The target is a bacterial DUF3887 domain-containing protein: MRIKGMIVIGFLLMSASVCQAQDQPPRAMAENFFRMLQAGKVSQAYDQLFVGSSIPQVKPQEAEMVKRQTESGLSLYGKILGFELVREEKFGTSVVRLVYVLKSEKNPTVWELYFYKPKANWFLARFFFNDQFQLLEAKQ

The starting binder is a nanobody (VHH): QVQLVESGGGLVQPGGRLRLSCAASGFTFSRVMMQWYRQSPGTERELVAAIAFSSKLTDYGDSVKGRFTISRDNAKTTVYLEMNSLKPEDTATYYCSAWENFNQYWGRGTQVTVSS

The site spans a helical surface, including target M65, V66, Q69, L76 and Y77, and a strand from F127 to N130 that leads into a loop at D131. The nanobody's CDR2 lies against L76, Y77 and that loop, while CDR1 and CDR3 touch both helix and strand. Numbering is sequential along each chain and follows no antibody scheme. All structures and outcomes are computed predictions, with no binding measurements behind them. Each variant is built from and compared with the incumbent, the best design so far.

## Variant 1: S54P, N101D

With S54P and N101D, the design ranks far worse than the start. Binder S54 hydrogen-bonds to target D131 through backbone and side chain, and binder N101 bonds to the backbone of target F129. The variant has no reliable pose, but proline lacks both of serine's donors, and aspartate may bring an unwelcome charge to an aromatic patch.

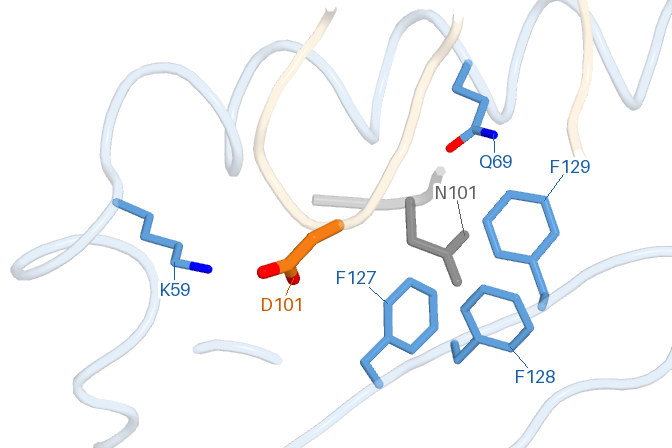
N101D overlaid on the earlier pose near target F127, F128 and F129, with the old side chain gray, the new one orange and target residues blue. Each close-up shows one of several predicted models, with close polar atoms joined by dashes; the discussion ignores those that don't recur across predictions.

## Variant 2: W99F

W99F is predicted to impair binding. This CDR3 tryptophan rests against target M65 and Q69. The smaller phenylalanine may cover that stretch of helix less well, although the complex is too uncertain to confirm this.

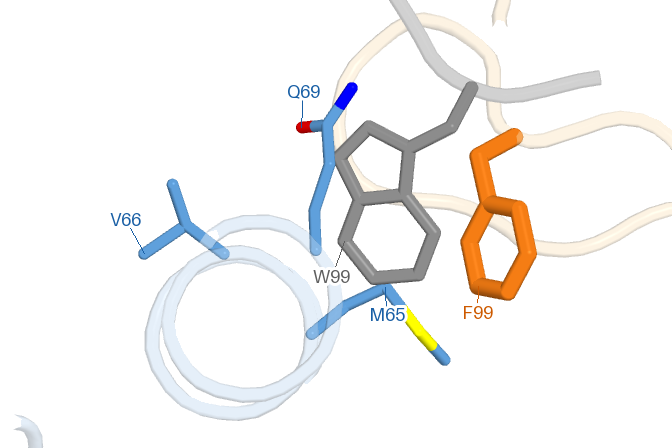
W99F beside target M65, V66 and Q69.

## Variant 3: A52Q, F53G

The modelled interface deteriorates with A52Q and F53G in CDR2. In the incumbent, A52 touches target Y77 and F53 lies along target F129, N130 and D131. No dependable pose emerges, so crowding by glutamine and loss of the ring both remain possible causes.

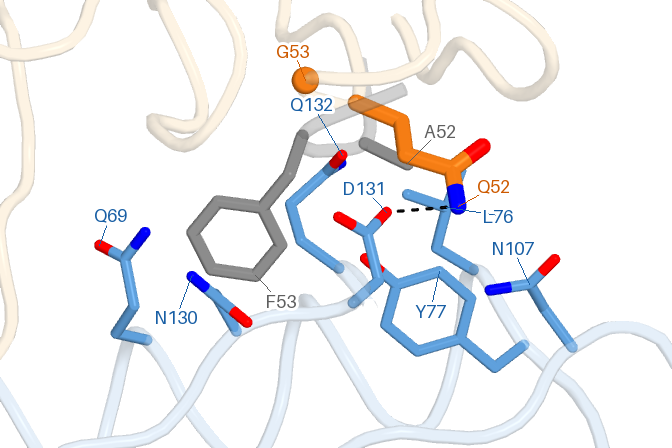
A52Q and F53G near target Y77, N130 and D131.

## Variant 4: W99Y, F102R

Predicted affinity is lower with W99Y and F102R. Binder F102 occupies a largely nonpolar pocket formed by target F50, I55, E62, V66 and F127. Arginine probably suits it poorly despite the nearby glutamate, while tyrosine offers target M65 less ring surface than tryptophan. Neither new side chain can be placed with confidence.

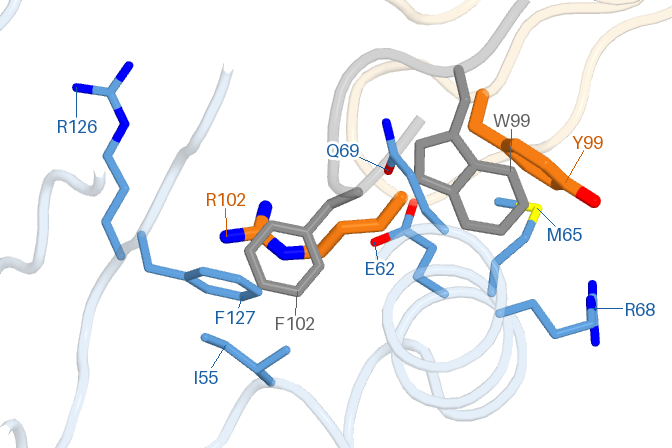
F102R and W99Y among target I55, E62, M65, Q69 and F127.

## Variant 5: F53L, F102K

The pair F53L and F102K ranks worse. It removes the ring beside target F129 and the ring in the pocket at target V66, and the resulting pose is uncertain. Burying lysine's charge is a plausible cost, though its effect cannot be separated from that of leucine.

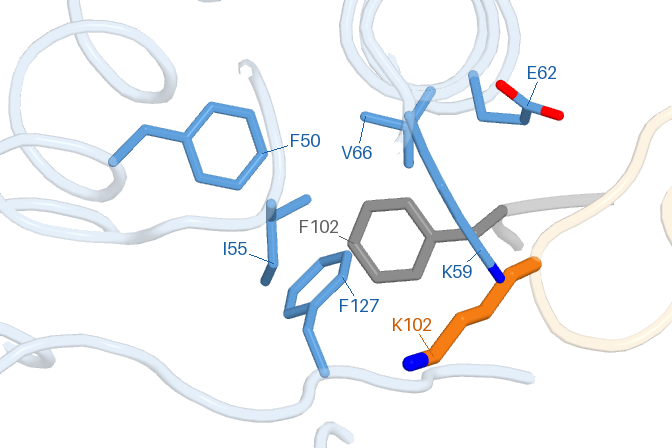
F102K overlaid on the earlier pose, with target F50, I55, E62, V66 and F127.

## Variant 6: F53K, D59N

Together, F53K and D59N are predicted to impair binding, and the starting design remains the incumbent. Lysine replaces the flat ring along target F129 to D131, and asparagine neutralizes the group that hydrogen-bonds to target S75. Without a trustworthy pose, the fate of these contacts is unknown.

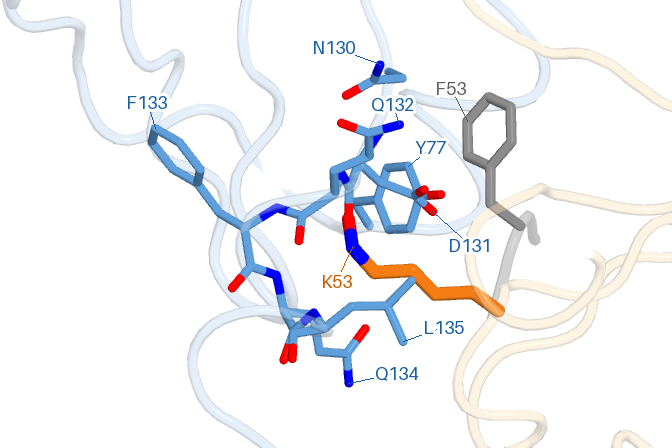
F53K near target Y77, N130, D131 and Q132.

## Variant 7: F102L

F102L ranks far better and becomes the incumbent. Leucine keeps the contacts with target I55, E62, V66 and F127 but no longer reaches target F50. Elsewhere, binder Q35 and Y37 gain hydrogen bonds to target Q69 and binder W99 meets target F129, while binder A52 draws away from target Y77. The smaller, branched side chain seems to satisfy the pocket while letting the rest of the nanobody settle against the helix.

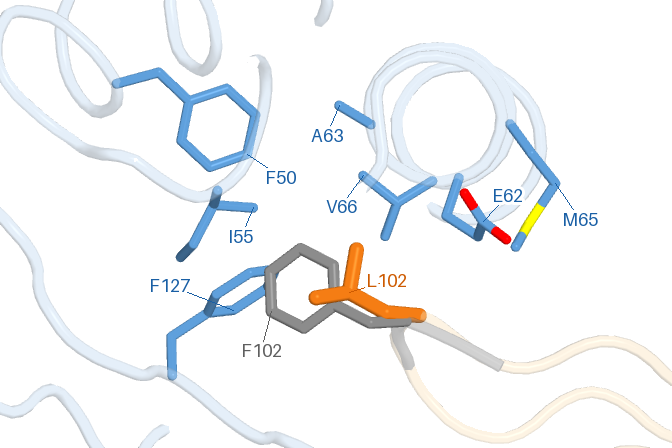
F102L among target F50, I55, E62, V66 and F127.

## Variant 8: A50N, L102Y

With A50N and L102Y, the modelled interface deteriorates sharply. Binder N50 keeps alanine's contact with target L76 and adds a hydrogen bond to the backbone of target S72. Of leucine's pocket partners, however, Y102 retains only target F127. Hydrogen bonds from binder S30, Y37 and S55 to target Q132, Q69 and D131, respectively, also disappear. Tyrosine may be too long and polar for the pocket, though A50N could share the blame.

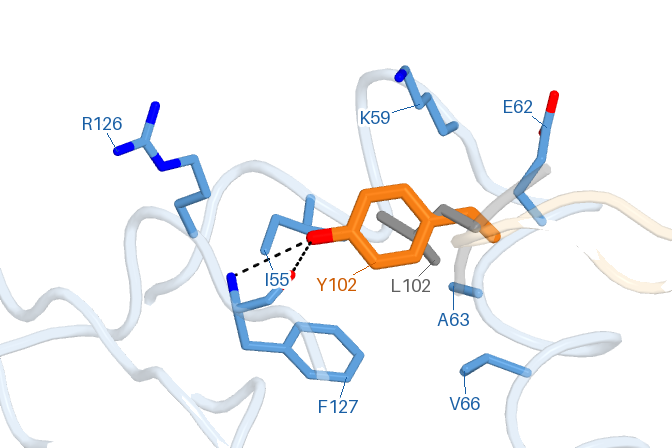
L102Y with target I55, E62, V66 and F127.

## Variant 9: S30N, L102R

S30N with L102R gives much lower predicted affinity. In the incumbent, S30 in CDR1 hydrogen-bonds to target Q132 and L102 sits in the pocket. The variant has no well-defined pose, but the result is consistent with the pocket disfavoring long, charged side chains.

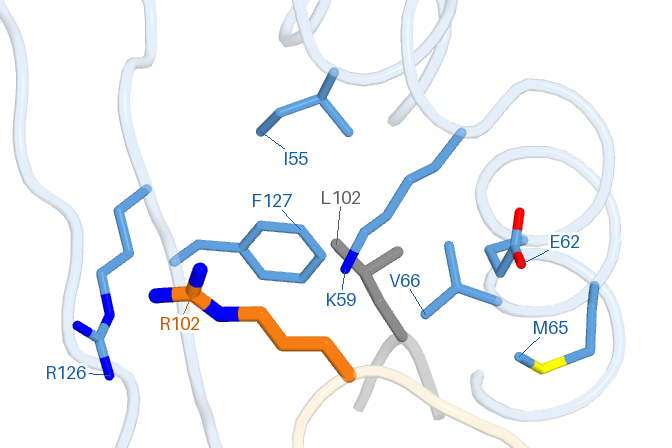
L102R overlaid on the earlier pose, near target I55, E62, V66 and F127.

## Variant 10: F53H

On its own, F53H ranks worse. Histidine hydrogen-bonds to target Y77 and D131 and lies against N130 to Q132, but gives up phenylalanine's contact with target F129. Binder A52 regains target Y77, while binder S55 loses its hydrogen bonds to target D131. The new polar contacts apparently fail to repay these losses.

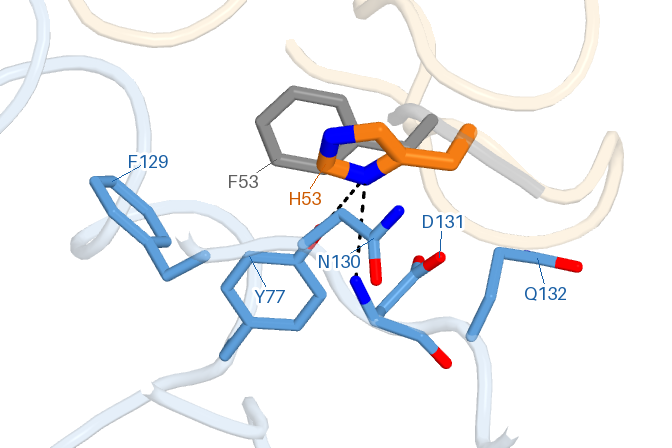
F53H beside target Y77, F129, N130, D131 and Q132.

## Variant 11: A52S, N101M

A52S and N101M are predicted to improve binding, and both are carried forward. Binder S52 rests against target Y77, which alanine only grazes. At binder position 101, methionine gives up asparagine's hydrogen bond to the target F127 backbone but extends the packing from F127 and F128 to F129. The bond from binder S30 to target Q132 is lost. A flexible, nonpolar side chain plausibly suits this aromatic strand, although neither replacement is tested alone.

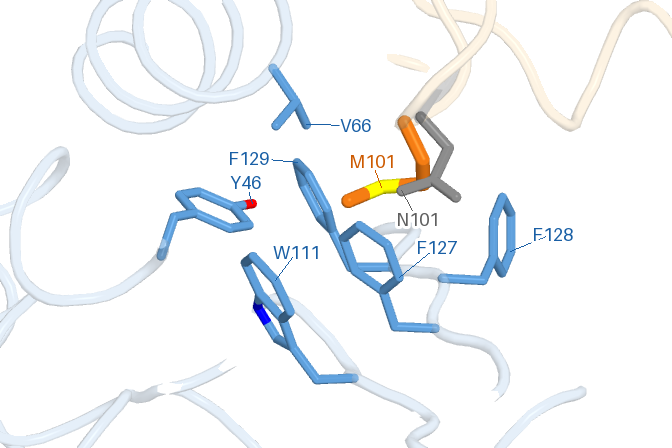
N101M near target W111, F127, F128 and F129.

## Variant 12: F53H, L57N

The modelled interface improves with F53H and L57N, making this variant the incumbent. Binder H53 keeps phenylalanine's packing with target F129 and N130 but not D131. Binder N57 keeps leucine's contacts with target L76 and Y77 but not K106. In addition, binder S52 gains a hydrogen bond to target D131, and binder A50 and M101 reach target L76 and W111, respectively.

Unlike in variant 10, histidine stays against target F129. Its value may therefore depend on its neighbors, or L57N may supply the gain.

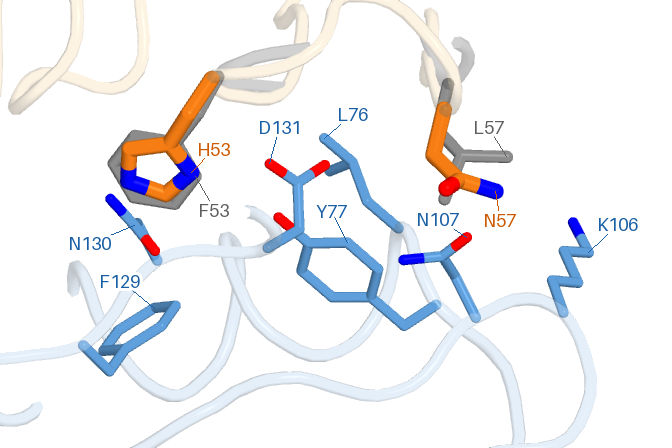
F53H and L57N with target L76, Y77, K106, F129, N130 and D131.

## Variant 13: S52K, S54T

The variant carrying S52K and S54T ranks far worse. Both serines hydrogen-bond to target D131 in the incumbent, and S52 also touches target Y77. No convincing pose is found. Although lysine could pair with aspartate in principle, this part of CDR2 may lack room for its length or for threonine's branch.

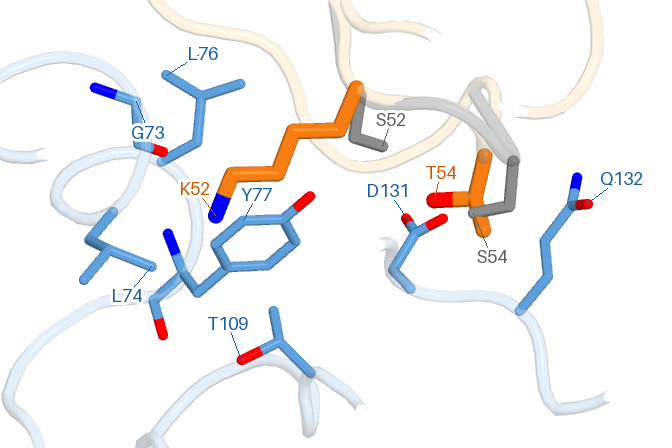
S52K and S54T overlaid on the earlier pose, near target L76, Y77 and D131.

## Variant 14: A50M, N103I

Predicted affinity is essentially unchanged by A50M and N103I, and neither is retained. Binder M50 extends alanine's contact with target L76 to S72 and G73, while position 103 only brushes target M65 with either side chain. Other contacts shift both ways: binder M33 gains target F129, for example, and binder D59 loses target L76. The added bulk appears tolerated, without net benefit.

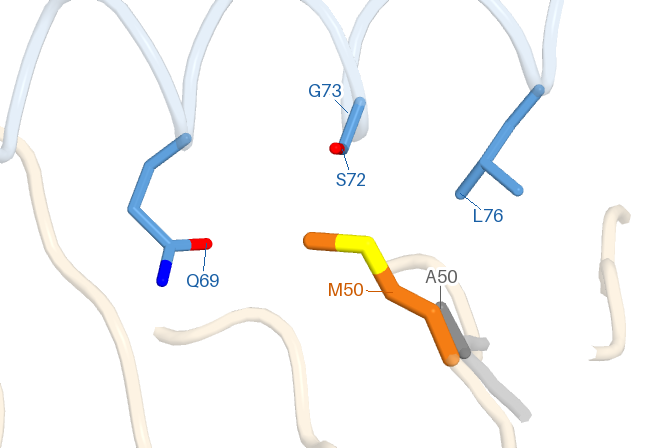
A50M beside target Q69, S72, G73 and L76.

## Variant 15: R31G, S54T

R31G combined with S54T is predicted to impair binding severely. Glycine all but removes the packing of binder R31 against target F128. Binder T54 preserves the backbone hydrogen bond to target D131 but loses the side-chain bond, despite still carrying a hydroxyl. Either loss could account for the decline.

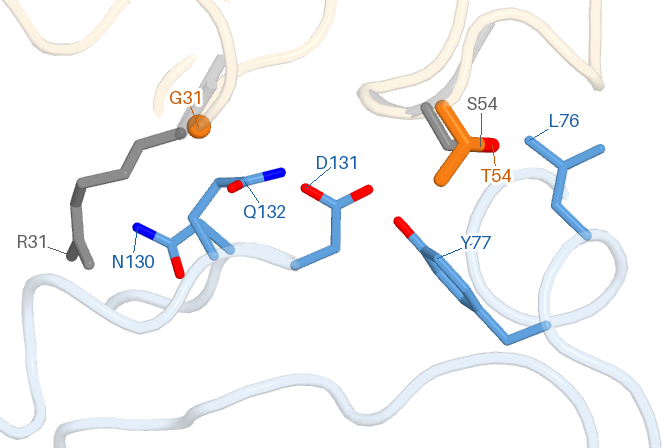
S54T and R31G, with the old binder overlaid on the new pose, near target Y77, N130 and D131.

## Variant 16: H53G, Q104N

Predicted affinity is far lower with H53G and Q104N. Binder G53 makes backbone hydrogen bonds to target D131 and Q132 but has no ring to lay against F129 and N130. In CDR3, N104 hydrogen-bonds to target Q69 in place of glutamine's packing against M65 and Q69, and binder W99 also leaves target M65. Hydrogen bonds seem a poor substitute for the lost packing.

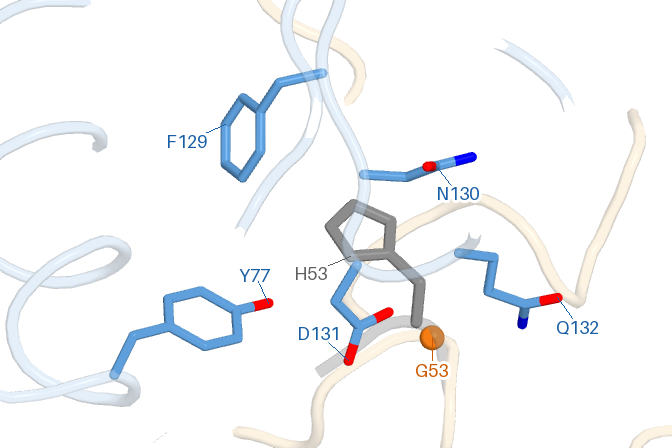
H53G near target F129, N130, D131 and Q132.

## Variant 17: R31H, Q104P

The modelled interface deteriorates greatly with R31H and Q104P. Binder H31 still meets target F128, whereas P104 keeps target M65 but loses Q69. Binder Y37 also loses its hydrogen bond to target Q69, and W99 shifts from target M65 to V66. New contacts with target N130 and D131 do not compensate. Proline may distort the base of CDR3, though an effect of R31H cannot be excluded.

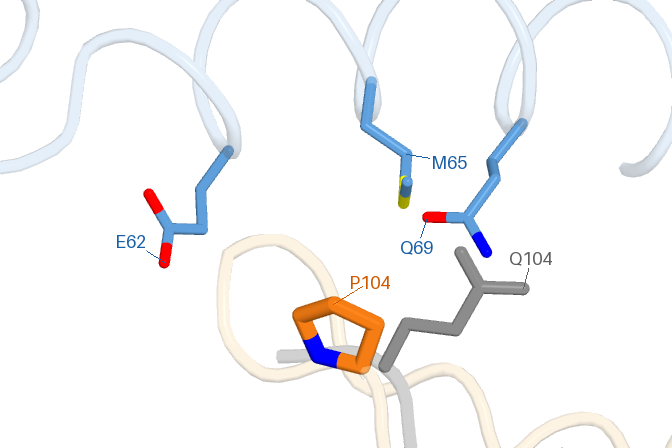
Q104P beside target E62, M65 and Q69.

## The final design and the target's preferences

The best design is variant 12, which carries A52S, F53H, L57N, N101M and F102L and ranks far better than the start. Its interface is modelled with confidence, and its sequence is: QVQLVESGGGLVQPGGRLRLSCAASGFTFSRVMMQWYRQSPGTERELVAAISHSSKNTDYGDSVKGRFTISRDNAKTTVYLEMNSLKPEDTATYYCSAWEMLNQYWGRGTQVTVSS

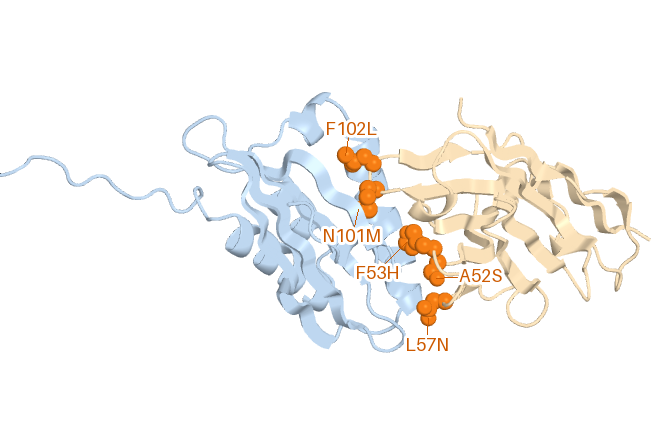
The final complex, with the target pale blue, the binder pale orange and side chains that differ from the start as orange spheres.

The predictions most clearly favor a medium-sized aliphatic side chain at binder position 102, facing target I55, E62, V66 and F127. Leucine there is the only replacement that improves the ranking in isolation, and every variant with arginine, lysine or tyrosine there ranks worse. Elsewhere in CDR3, the favored design has tryptophan at 99 and glutamine at 104 over target M65 and Q69, and methionine at 101 against target W111 and F127 to F129. Binder Q35 and Y37 hydrogen-bond to target Q69, and binder R31 covers target F128.

In CDR2, the predictions favor small serines at 52 and 54 that bond to target D131, and a ring at 53 that stays against target F129. Asparagine at 57 is accommodated beside target L76 and Y77. They disfavor long side chains at 52, proline or threonine at 54, glycine at 31 or 53, smaller rings at 99, and asparagine or proline at 104. Most of these preferences rest on paired replacements, so they are less certain than those for leucine at 102 and tryptophan at 99.